# Designing a minibinder against a DUF4352 domain

The target is a DUF4352 domain-containing protein from Micrococcaceae.

Target sequence: MASTSSEGAGTSSGSYKVAAWALPISEAGDKLGTVKGDSFSVDIYQVATDVASKDSMFVDKDTKENLLKKGDPVVYLNYVVTNTSSAEIPLSHSLITPNAKYTDWKYLGGMPSDSSSDGYKKHGLSSSGVKLKEKDPFVLKPGESFNIAENFAYTAGKETEIKVTMTPQGADGDLDHDKKETAETTVTLK

Starting binder: MTKDERILEILSDLALAALASGFPAHETRKVKNIVFELEPISDELYKKADYRVDRIIRKHYAQ

Here is the predicted structure of the unmutated complex.
Amino acid sequence: MASTSSEGAGTSSGSYKVAAWALPISEAGDKLGTVKGDSFSVDIYQVATDVASKDSMFVDKDTKENLLKKGDPVVYLNYVVTNTSSAEIPLSHSLITPNAKYTDWKYLGGMPSDSSSDGYKKHGLSSSGVKLKEKDPFVLKPGESFNIAENFAYTAGKETEIKVTMTPQGADGDLDHDKKETAETTVTLK
Amino acid sequence: MTKDERILEILSDLALAALASGFPAHETRKVKNIVFELEPISDELYKKADYRVDRIIRKHYAQ
């Protein structure tokens, strides 16, 4: 039986139903916004700021300077992905692909990150999102969620484009590009 | 070797380097953004790049 209540307006929190293969979901930090695709949504949290533990692998092709140097400020975002459809979504090890770029970012590709697992663990996060020894496909059932985190160079107040691509795994184990979904939103870092 | 094949070889090398450096799977897949953001590119090259990098990631985690 459906019920409506005007007094129920304003409830801000919801519990996530964590997929069986997924690591626990962190709700730490400030929710910046939500990306909505046809079959999925992504809640975006700004969890922490820190400093890069080492240089990234990406350099400017002209100056040869590293695009993220050890000691540079980084921001940690957490993406909570939910299957909002009525169908199962089989995912590969890469799960989904978030790509964050400041709106004035001039380089091809996404913003570079610090790969250190200790940095993620320090903030209660994981960049992989799956439990140890689980193997693909990672089937995300209707209403289930998982989270993955990333970090990148931090500038407070920056307008940031978050583009998320989800390409599920096909029955043959290869990605099924016929079912690819891409969605995006713009958030402002605090 | 064609231009596209050279691009795919470079992406393979970058993906392997990212995995060796400890980058997680979704960060490793970002190496293909170089191709995906170039204009114009064919749907065929986009798919080949995506398949190639995903297979490298899967092989890495199968070990």
């Amino acid at each position: 039986m459906a019920s409506t209540s005007s007094e129920g307006a304003g409830t801000s929190s919801g519990s996530y139903k964590v997929a069986a293969w997924a690591l626990p979901i962190s709700e730490a930090g400030d929710k910046l916004g939500t990306v909505k695709g046809d079959s999925f949504s992504v809640d975006i949290y700004q969890v922490a700021t820190d400093v890069a533990s080492k240089d990234s692998m990406f350099v400017d092709k002209d100056t040869k300077e590293n695009l993220l140097k050890k000691g540079d400020p980084v921001v940690y975002l957490n993406y909570v992905v939910t299957n909002t459809s009525s169908a199962e979504i089989p995912l590969s090890h890469s799960l989904i692909t978030p790509n964050a770029k400041y709106t004035d970012w001039k380089y091809l590709g996404g913003m570079p990150s610090d790969s250190s697992s200790d940095g993620y663990k320090k903030h209660g996060l994981s960049s992989s999102g799956v439990k140890l020894k689980e193997k693909d496909p990672f089937v995300l059932k209707p209403g289930e969620s998982f989270n993955i985190a990333e970090n990148f160079a931090y500038t407070a107040g920056k307008e940031t484009e978050i583009k998320v691509t989800m390409t599920p795994q096909g029955a043959d184990g290869d990605l099924d590009h016929d079912k690819k979904e891409t969605a995006e939103t713009t958030v402002t870092l605090k | 070797m064609t231009k596209d094949e050279r691009i795919l070889e470079i992406l393979s090398d970058l993906a392997l380097a990212a995995l060796a450096s400890g980058f997680p799977a979704h960060e490793t897949r970002k190496v293909k953004n170089i191709v995906f953001e170039l204009e114009p590119i064919s749907d065929e090259l986009y798919k080949k790049a995506d398949y190639r990098v995903d297979r490298i990631i899967r092989k890495h985690y199968a070990q």

Every structure and every verdict on binding here comes from computation, not experiment.

## Step 1

Problem: The starting binder is the first reference, the design each variant is built from and compared with. How does it fare with valine in place of Lys47 and tyrosine in place of Asp54, both on helix 3?

Solution: It is far less likely to bind, by the model, which finds no reliable placement for it. The reference stays. There, Lys47 rests against the target's His177, while Asp54 hydrogen-bonds to the target's Ser92 and touches Leu175. A bulky ring may not fit the aspartate's place, though either swap could be responsible.

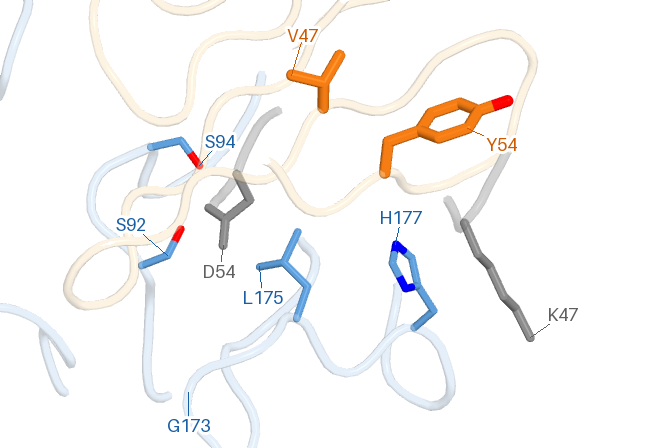
Tyrosine in place of Asp54 and valine in place of Lys47, overlaid on the earlier pose near target Ser92, Leu175 and His177, with old side chains gray, new ones orange and target residues blue. These views use one predicted model apiece and draw its polar contacts as dashes; some don't hold up in repeat predictions, and the text doesn't count them.

## Step 2

Problem: What happens with isoleucine in place of Asp50 and glutamate in place of Arg55, again on helix 3?

Solution: The predicted loss is large, with no dependable pose, and neither swap is kept. Isoleucine cannot reproduce the hydrogen bond from Asp50 to the target's His177. Glutamate puts a negative charge where Arg55 forms a salt bridge with the target's Asp174, plausibly turning attraction into repulsion.

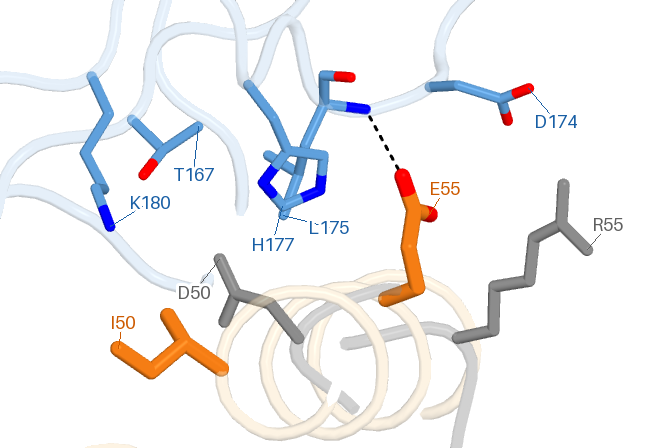
Isoleucine in place of Asp50 and glutamate in place of Arg55, near target Asp174 and His177.

## Step 3

Problem: What follows from serine in place of His26 on helix 2 and asparagine in place of Lys47 on helix 3?

Solution: The prediction is about level, so the reference stands. Ser26 keeps the hydrogen bond to the backbone of target Ser127 but gives up the histidine's packing against that residue, Pro98 and Ile148. Asn47 still touches the target's His177 and adds a hydrogen bond to Lys180. Neither original side chain seems essential in this pose.

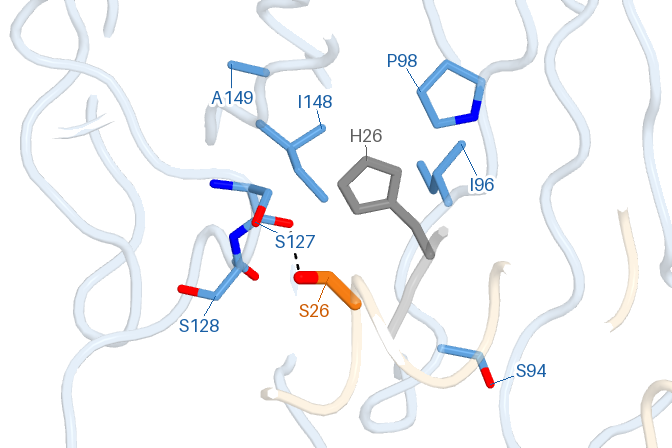
Serine in place of His26, near target Pro98, Ser127 and Ile148.

## Step 4

Problem: How does the binder respond to lysine in place of His26 and tyrosine in place of Arg58 on helix 3?

Solution: The calculation strongly disfavors the pair and yields no trustworthy complex, so both are dropped. Arg58 normally makes salt bridges with the target's Asp136 and Asp174 and a hydrogen bond to the Gly173 backbone. Neutral tyrosine cannot supply those bridges, a likely cost, although the long, charged Lys26 may also fit poorly.

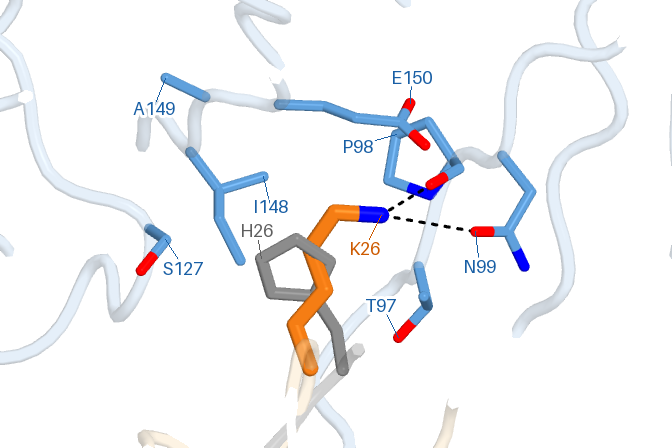
Lysine in place of His26, near target Pro98, Ser127 and Ile148.

## Step 5

Problem: What is the effect of phenylalanine in place of Tyr46 and aspartate in place of Tyr61, toward opposite ends of helix 3?

Solution: This variant comes out far behind in the prediction, its position on the target uncertain, and is set aside. In the reference, Tyr46 lies against target Lys180 and Tyr61 against target His93. The first swap removes only a hydroxyl, while the second trades a whole ring for a charge. That makes the second more suspect, without proving it.

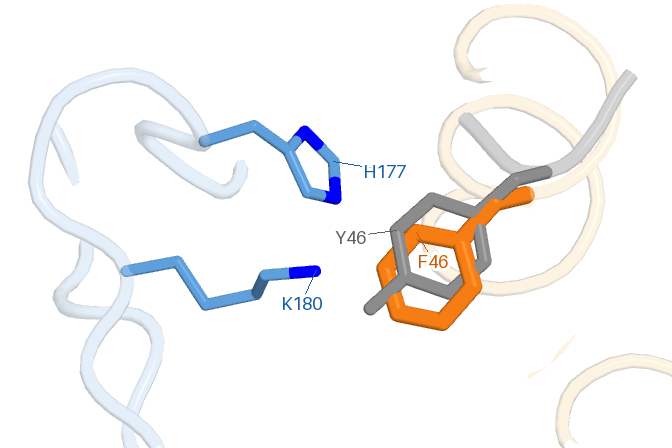
Phenylalanine in place of Tyr46, near target His177 and Lys180.

## Step 6

Problem: What does serine in place of both Arg55 and Arg58 do?

Solution: The modelled interaction gets much weaker, and no convincing pose emerges. Both arginines stay. They reach the target's Asp174, with Arg58 also reaching Asp136, and serine has neither the length nor the charge to do so. This acidic patch appears to need a positive partner.

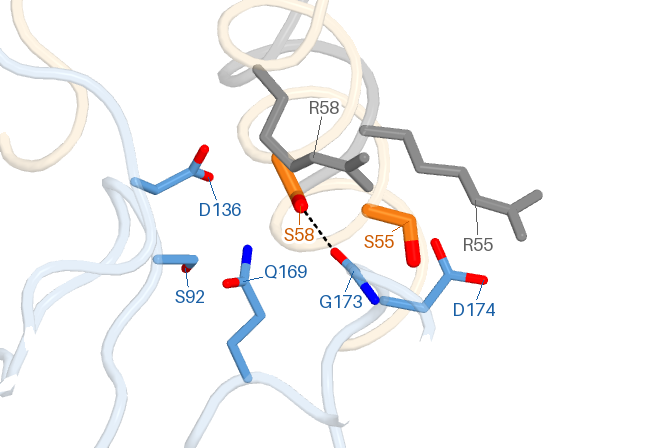
Serine in place of Arg55 and Arg58, near target Asp136, Gly173 and Asp174.

## Step 7

Problem: How does the design do with threonine in place of Ala17 on helix 1 and lysine in place of Asp50?

Solution: A large predicted loss follows, with no credible docking, and the reference is unchanged. Ala17 only grazes the target's Met57, whereas Asp50 hydrogen-bonds to the target's His177. Lysine reverses the charge and cannot accept a hydrogen bond, so it is the likelier cause, though threonine could also disturb its helix.

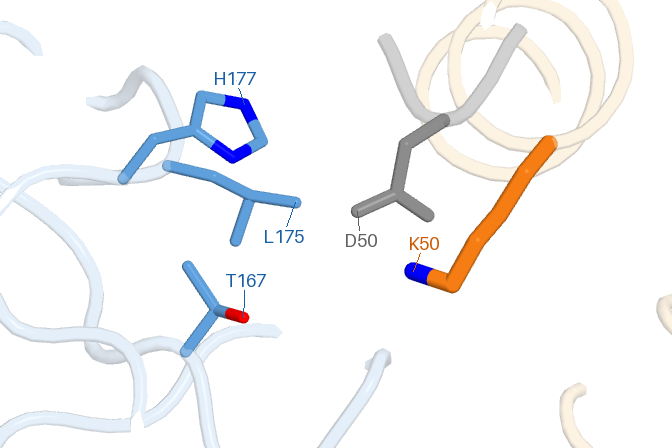
Lysine in place of Asp50, near target Leu175 and His177.

## Step 8

Problem: What comes of glutamate in place of Arg55 together with leucine in place of Tyr61?

Solution: By the model, binding is much less likely, and the variant, which cannot be placed reliably, is discarded. As in step 2, an acid replaces a salt-bridge partner of the target's Asp174. Leucine also removes the flat ring lying against the target's His93. The two effects cannot be separated.

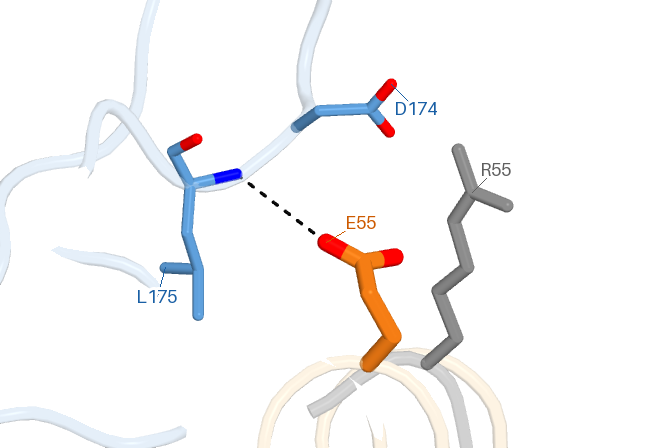
Glutamate in place of Arg55, near target Asp174 and Leu175.

## Step 9

Problem: What about isoleucine in place of Leu14 on helix 1 and threonine in place of His26?

Solution: The modelled interaction is essentially unchanged, and the reference holds. Leu14 only brushes the target's Met57, and isoleucine makes no lasting contact. Like serine in step 3, Thr26 loses the ring's packing but keeps the hydrogen bond to the backbone of target Ser127. A small hydroxyl side chain seems sufficient in this pose.

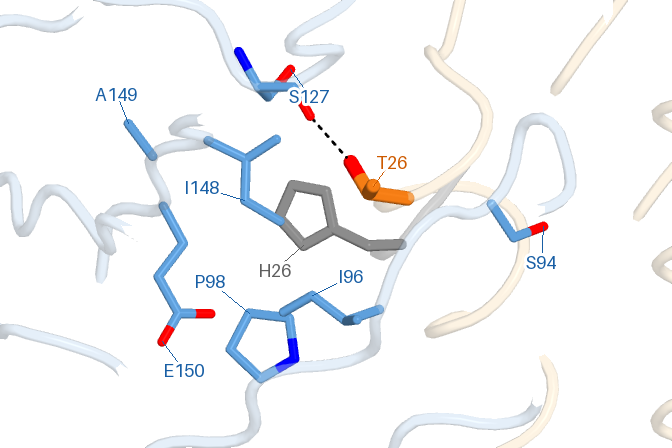
Threonine in place of His26, near target Pro98, Ser127 and Ile148.

## Step 10

Problem: How does helix 2 take histidine in place of Lys32 and proline in place of Glu37?

Solution: The variant comes out ahead in the prediction and becomes the reference. Lys32 hardly meets the target's Thr97, and His32 has no consistent partner. Position 37 gives up a salt bridge to target Lys101, side-chain packing on Leu108 and a hydrogen bond to the Gly109 backbone. Proline instead sits against the target's Tyr107 and forms a backbone-to-backbone hydrogen bond with Leu108. This exchange does not clearly explain the gain.

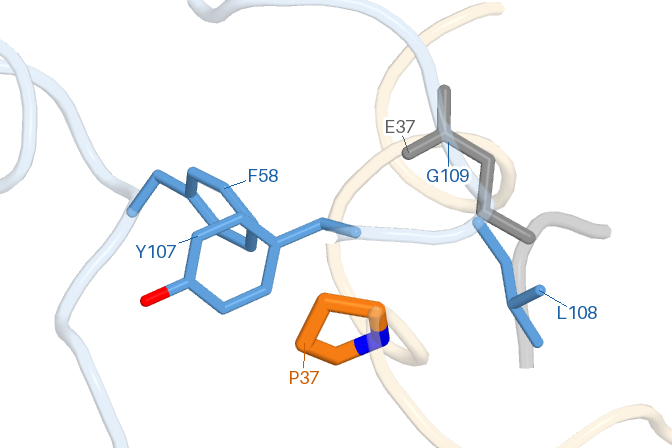
Proline in place of Glu37, with the old binder overlaid on the new pose, near target Tyr107, Leu108 and Gly109.

## Step 11

Problem: What results from glycine in place of Glu27 on helix 2 and tryptophan in place of Tyr61?

Solution: The calculation disfavors this pair, and it is not carried forward. In the reference, Glu27 touches the target's Ser115 and hydrogen-bonds to Tyr120. Glycine does neither and tends to loosen helices. Trp61 still rests on the target's His93, so the visible loss is at position 27, though tryptophan may contribute.

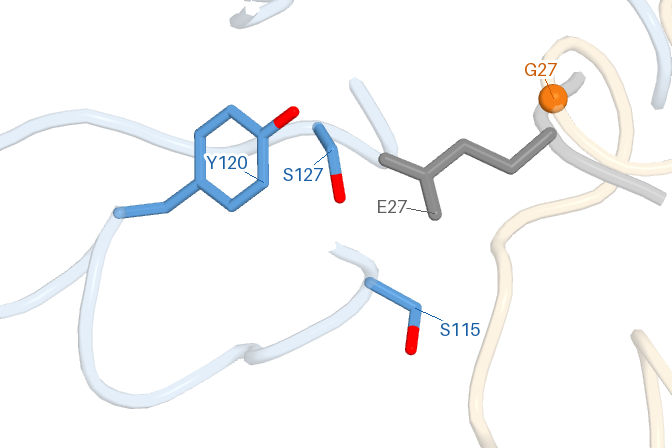
Glycine in place of Glu27, near target Ser115 and Tyr120.

## Step 12

Problem: How does arginine in place of both Lys30 on helix 2 and Tyr51 on helix 3 work out?

Solution: The modelled interaction gets stronger, making this the new reference. Arg30 keeps the lysine's salt bridge to target Glu150, packs against Thr97, and adds hydrogen bonds to Ser113 and the Met111 backbone. Arginine's broad tip can serve several partners at once. Arg51 trades the tyrosine's packing on target Asp174 and His177 for a hydrogen bond to the Leu175 backbone. The added bonds may outweigh the one binder Glu27 loses to target Tyr120, but the credit is shared.

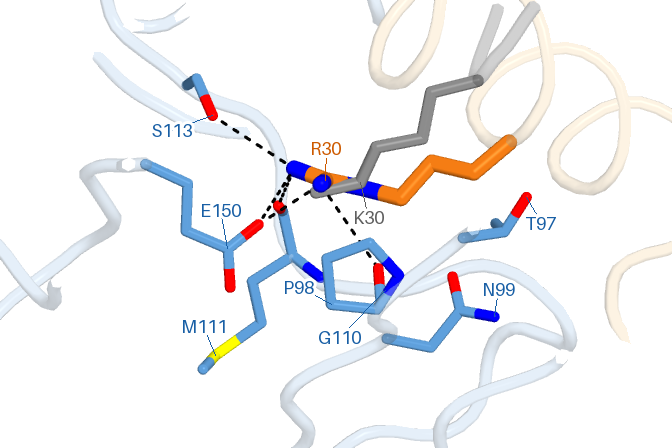
Arginine in place of Lys30, near target Met111, Ser113 and Glu150.

## Step 13

Problem: What happens with asparagine in place of Phe23, in the loop before helix 2, and glutamate in place of Pro37?

Solution: The result is a large predicted gain, and both swaps enter the reference. Phe23 lies against the target's Met57, Phe58 and Ser115. Asn23 instead hydrogen-bonds to Ser127 and the Ser115 backbone and touches Ser117, a natural match for an amide among serines. Glu37, the original residue, leaves the proline's contact with target Tyr107 and again meets Leu108 and the Gly109 backbone.

The pose also shifts. Binder Ala25 moves from target His93 to Ser127 and Ser128, and binder His26 leaves target Pro98 and bonds to Ser113. This reseating may matter as much as any single bond.

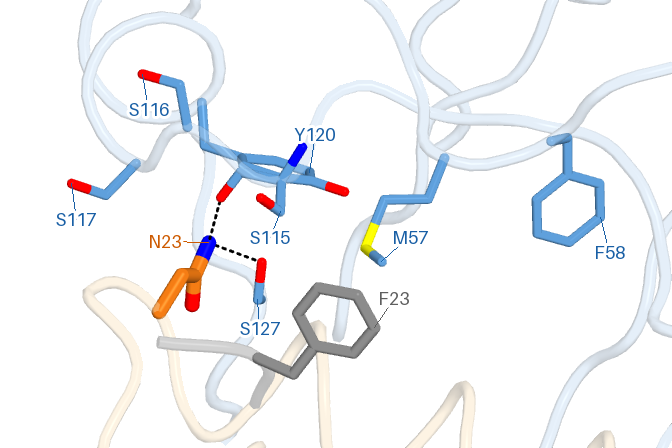
Asparagine in place of Phe23, near target Met57, Ser115, Ser117 and Ser127.

## Step 14

Problem: What is the effect of serine in place of Asn23 and aspartate in place of Glu37?

Solution: Binding becomes far less likely in the model, so the reference is retained. Ser23 loses the asparagine's hydrogen bonds and only skims the target's Ser115. Asp37 loses target Leu108 and Gly109, making faint contact with Asn99 and Lys163. Binder Ala25 and His26 slip back to earlier partners. Both new side chains are shorter, which suggests that polarity without the right reach is not enough.

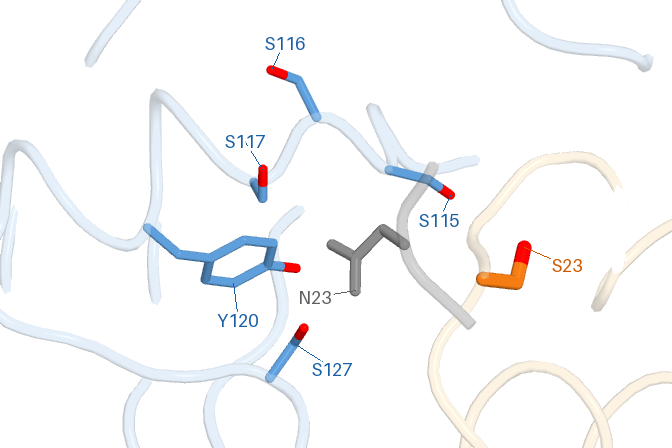
Serine in place of Asn23, near target Ser115, Ser117 and Ser127.

## Step 15

Problem: How does the design fare with threonine in place of Asp50 and serine in place of Arg55?

Solution: It falls behind in the prediction, and neither swap is adopted. Thr50 still touches the target's His177 but loses the hydrogen bond to it and the packing on Leu175. Arg55 now only grazes target Asp174, and serine makes no stable contact. Binder Asp54 also loses a hydrogen bond to target Ser94. Despite a few new contacts elsewhere, helix 3 seems less well seated.

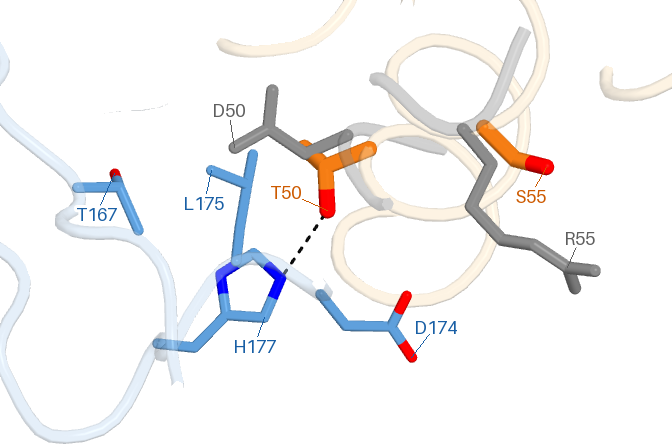
Threonine in place of Asp50 and serine in place of Arg55, near target Asp174, Leu175 and His177.

## Step 16

Problem: What follows from glutamine in place of Tyr46 and tyrosine in place of Arg55?

Solution: The pair is heavily disfavored by the calculation, leaving the reference as it is. Tyr46 rests on the target's His177, whereas Gln46 scarcely reaches Lys180. Tyr55 loses the arginine's faint contact with target Asp174. On helix 2, binder Arg29 loses its salt bridge to target Glu150, and binder Glu37 its packing on Leu108. The local changes alone do not readily explain so large a drop.

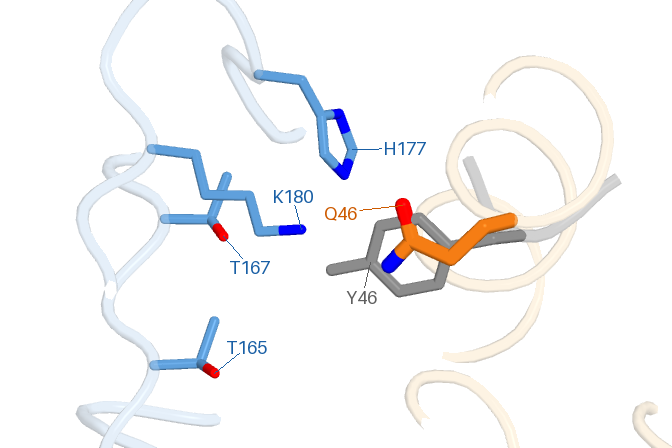
Glutamine in place of Tyr46, near target His177 and Lys180.

## Step 17

Problem: What happens with phenylalanine in place of Asn23 and lysine in place of Arg30, both starting residues?

Solution: The modelled interaction weakens sharply, and the reference stays. Phe23 packs against the target's Met57, Ser113 and Ser115 but cannot make the asparagine's hydrogen bonds. Lys30 keeps the bond to the backbone of target Met111 and forms a salt bridge with Glu150, yet loses Phe58, Ser113 and the Gly109 backbone. The pose shifts, undoing the contacts binder Ala25 and His26 gain in step 13. Asn23 and Arg30 probably support that arrangement, though their shares are unresolved.

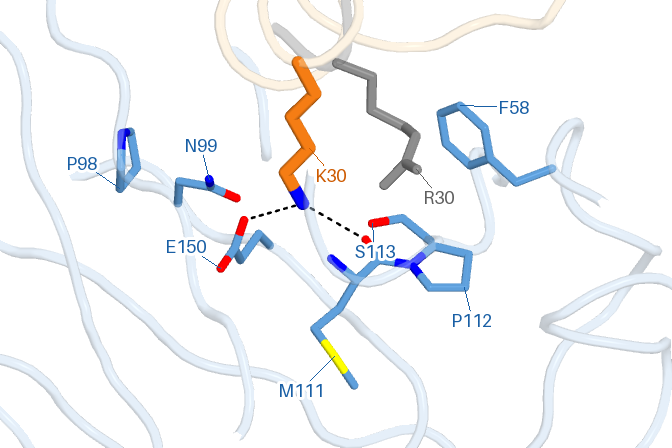
Lysine in place of Arg30, near target Phe58, Met111, Ser113 and Glu150.

## The final design

The best design is the one from step 13, predicted with a confident interface and far ahead of the start. It carries asparagine in place of Phe23, arginine in place of Lys30 and Tyr51, and histidine in place of Lys32. In this pose, His32 hydrogen-bonds to the target's Ser94.

Final sequence: MTKDERILEILSDLALAALASGNPAHETRRVHNIVFELEPISDELYKKADRRVDRIIRKHYAQ

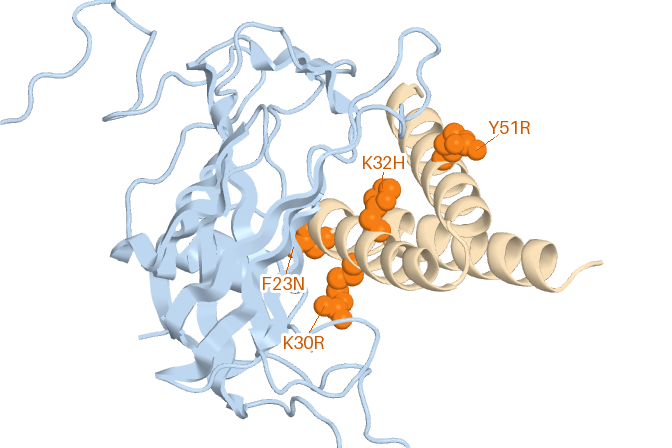
The whole final complex, with the target pale blue, the binder pale orange and side chains that differ from the start as orange spheres.

## What this target wants

The predictions favor a largely polar interface built on helices 2 and 3. Because swaps come in pairs, preferences at single positions remain inferences.

Around helix 2, they favor an amide at binder position 23 for the target's Ser115 and Ser127, and arginine at 30 for Ser113 and the Gly109 and Met111 backbone. Binder Glu27 meets target Ser115, Arg29 pairs with Glu150, and Glu37 reaches Leu108 and Gly109. Position 26 tolerates serine or threonine in the starting pose, but its histidine bonds to target Ser113 and Tyr120 in the final one.

On helix 3, they favor aspartates at 50 and 54, facing the target's His177 and its Ser92 and Ser94, respectively. Arginines at 51, 55 and 58 suit the acidic patch around target Asp174, with Arg58 making the salt bridge. Tyrosines at 46 and 61 cover the target's His177 and His93.

The calculations argue against removing or reversing the helix 3 charges at 50, 54, 55 and 58, replacing those tyrosines, putting glycine at 27 or shortening the side chains at 23 and 37. They also disfavor returning to phenylalanine at 23 with lysine at 30.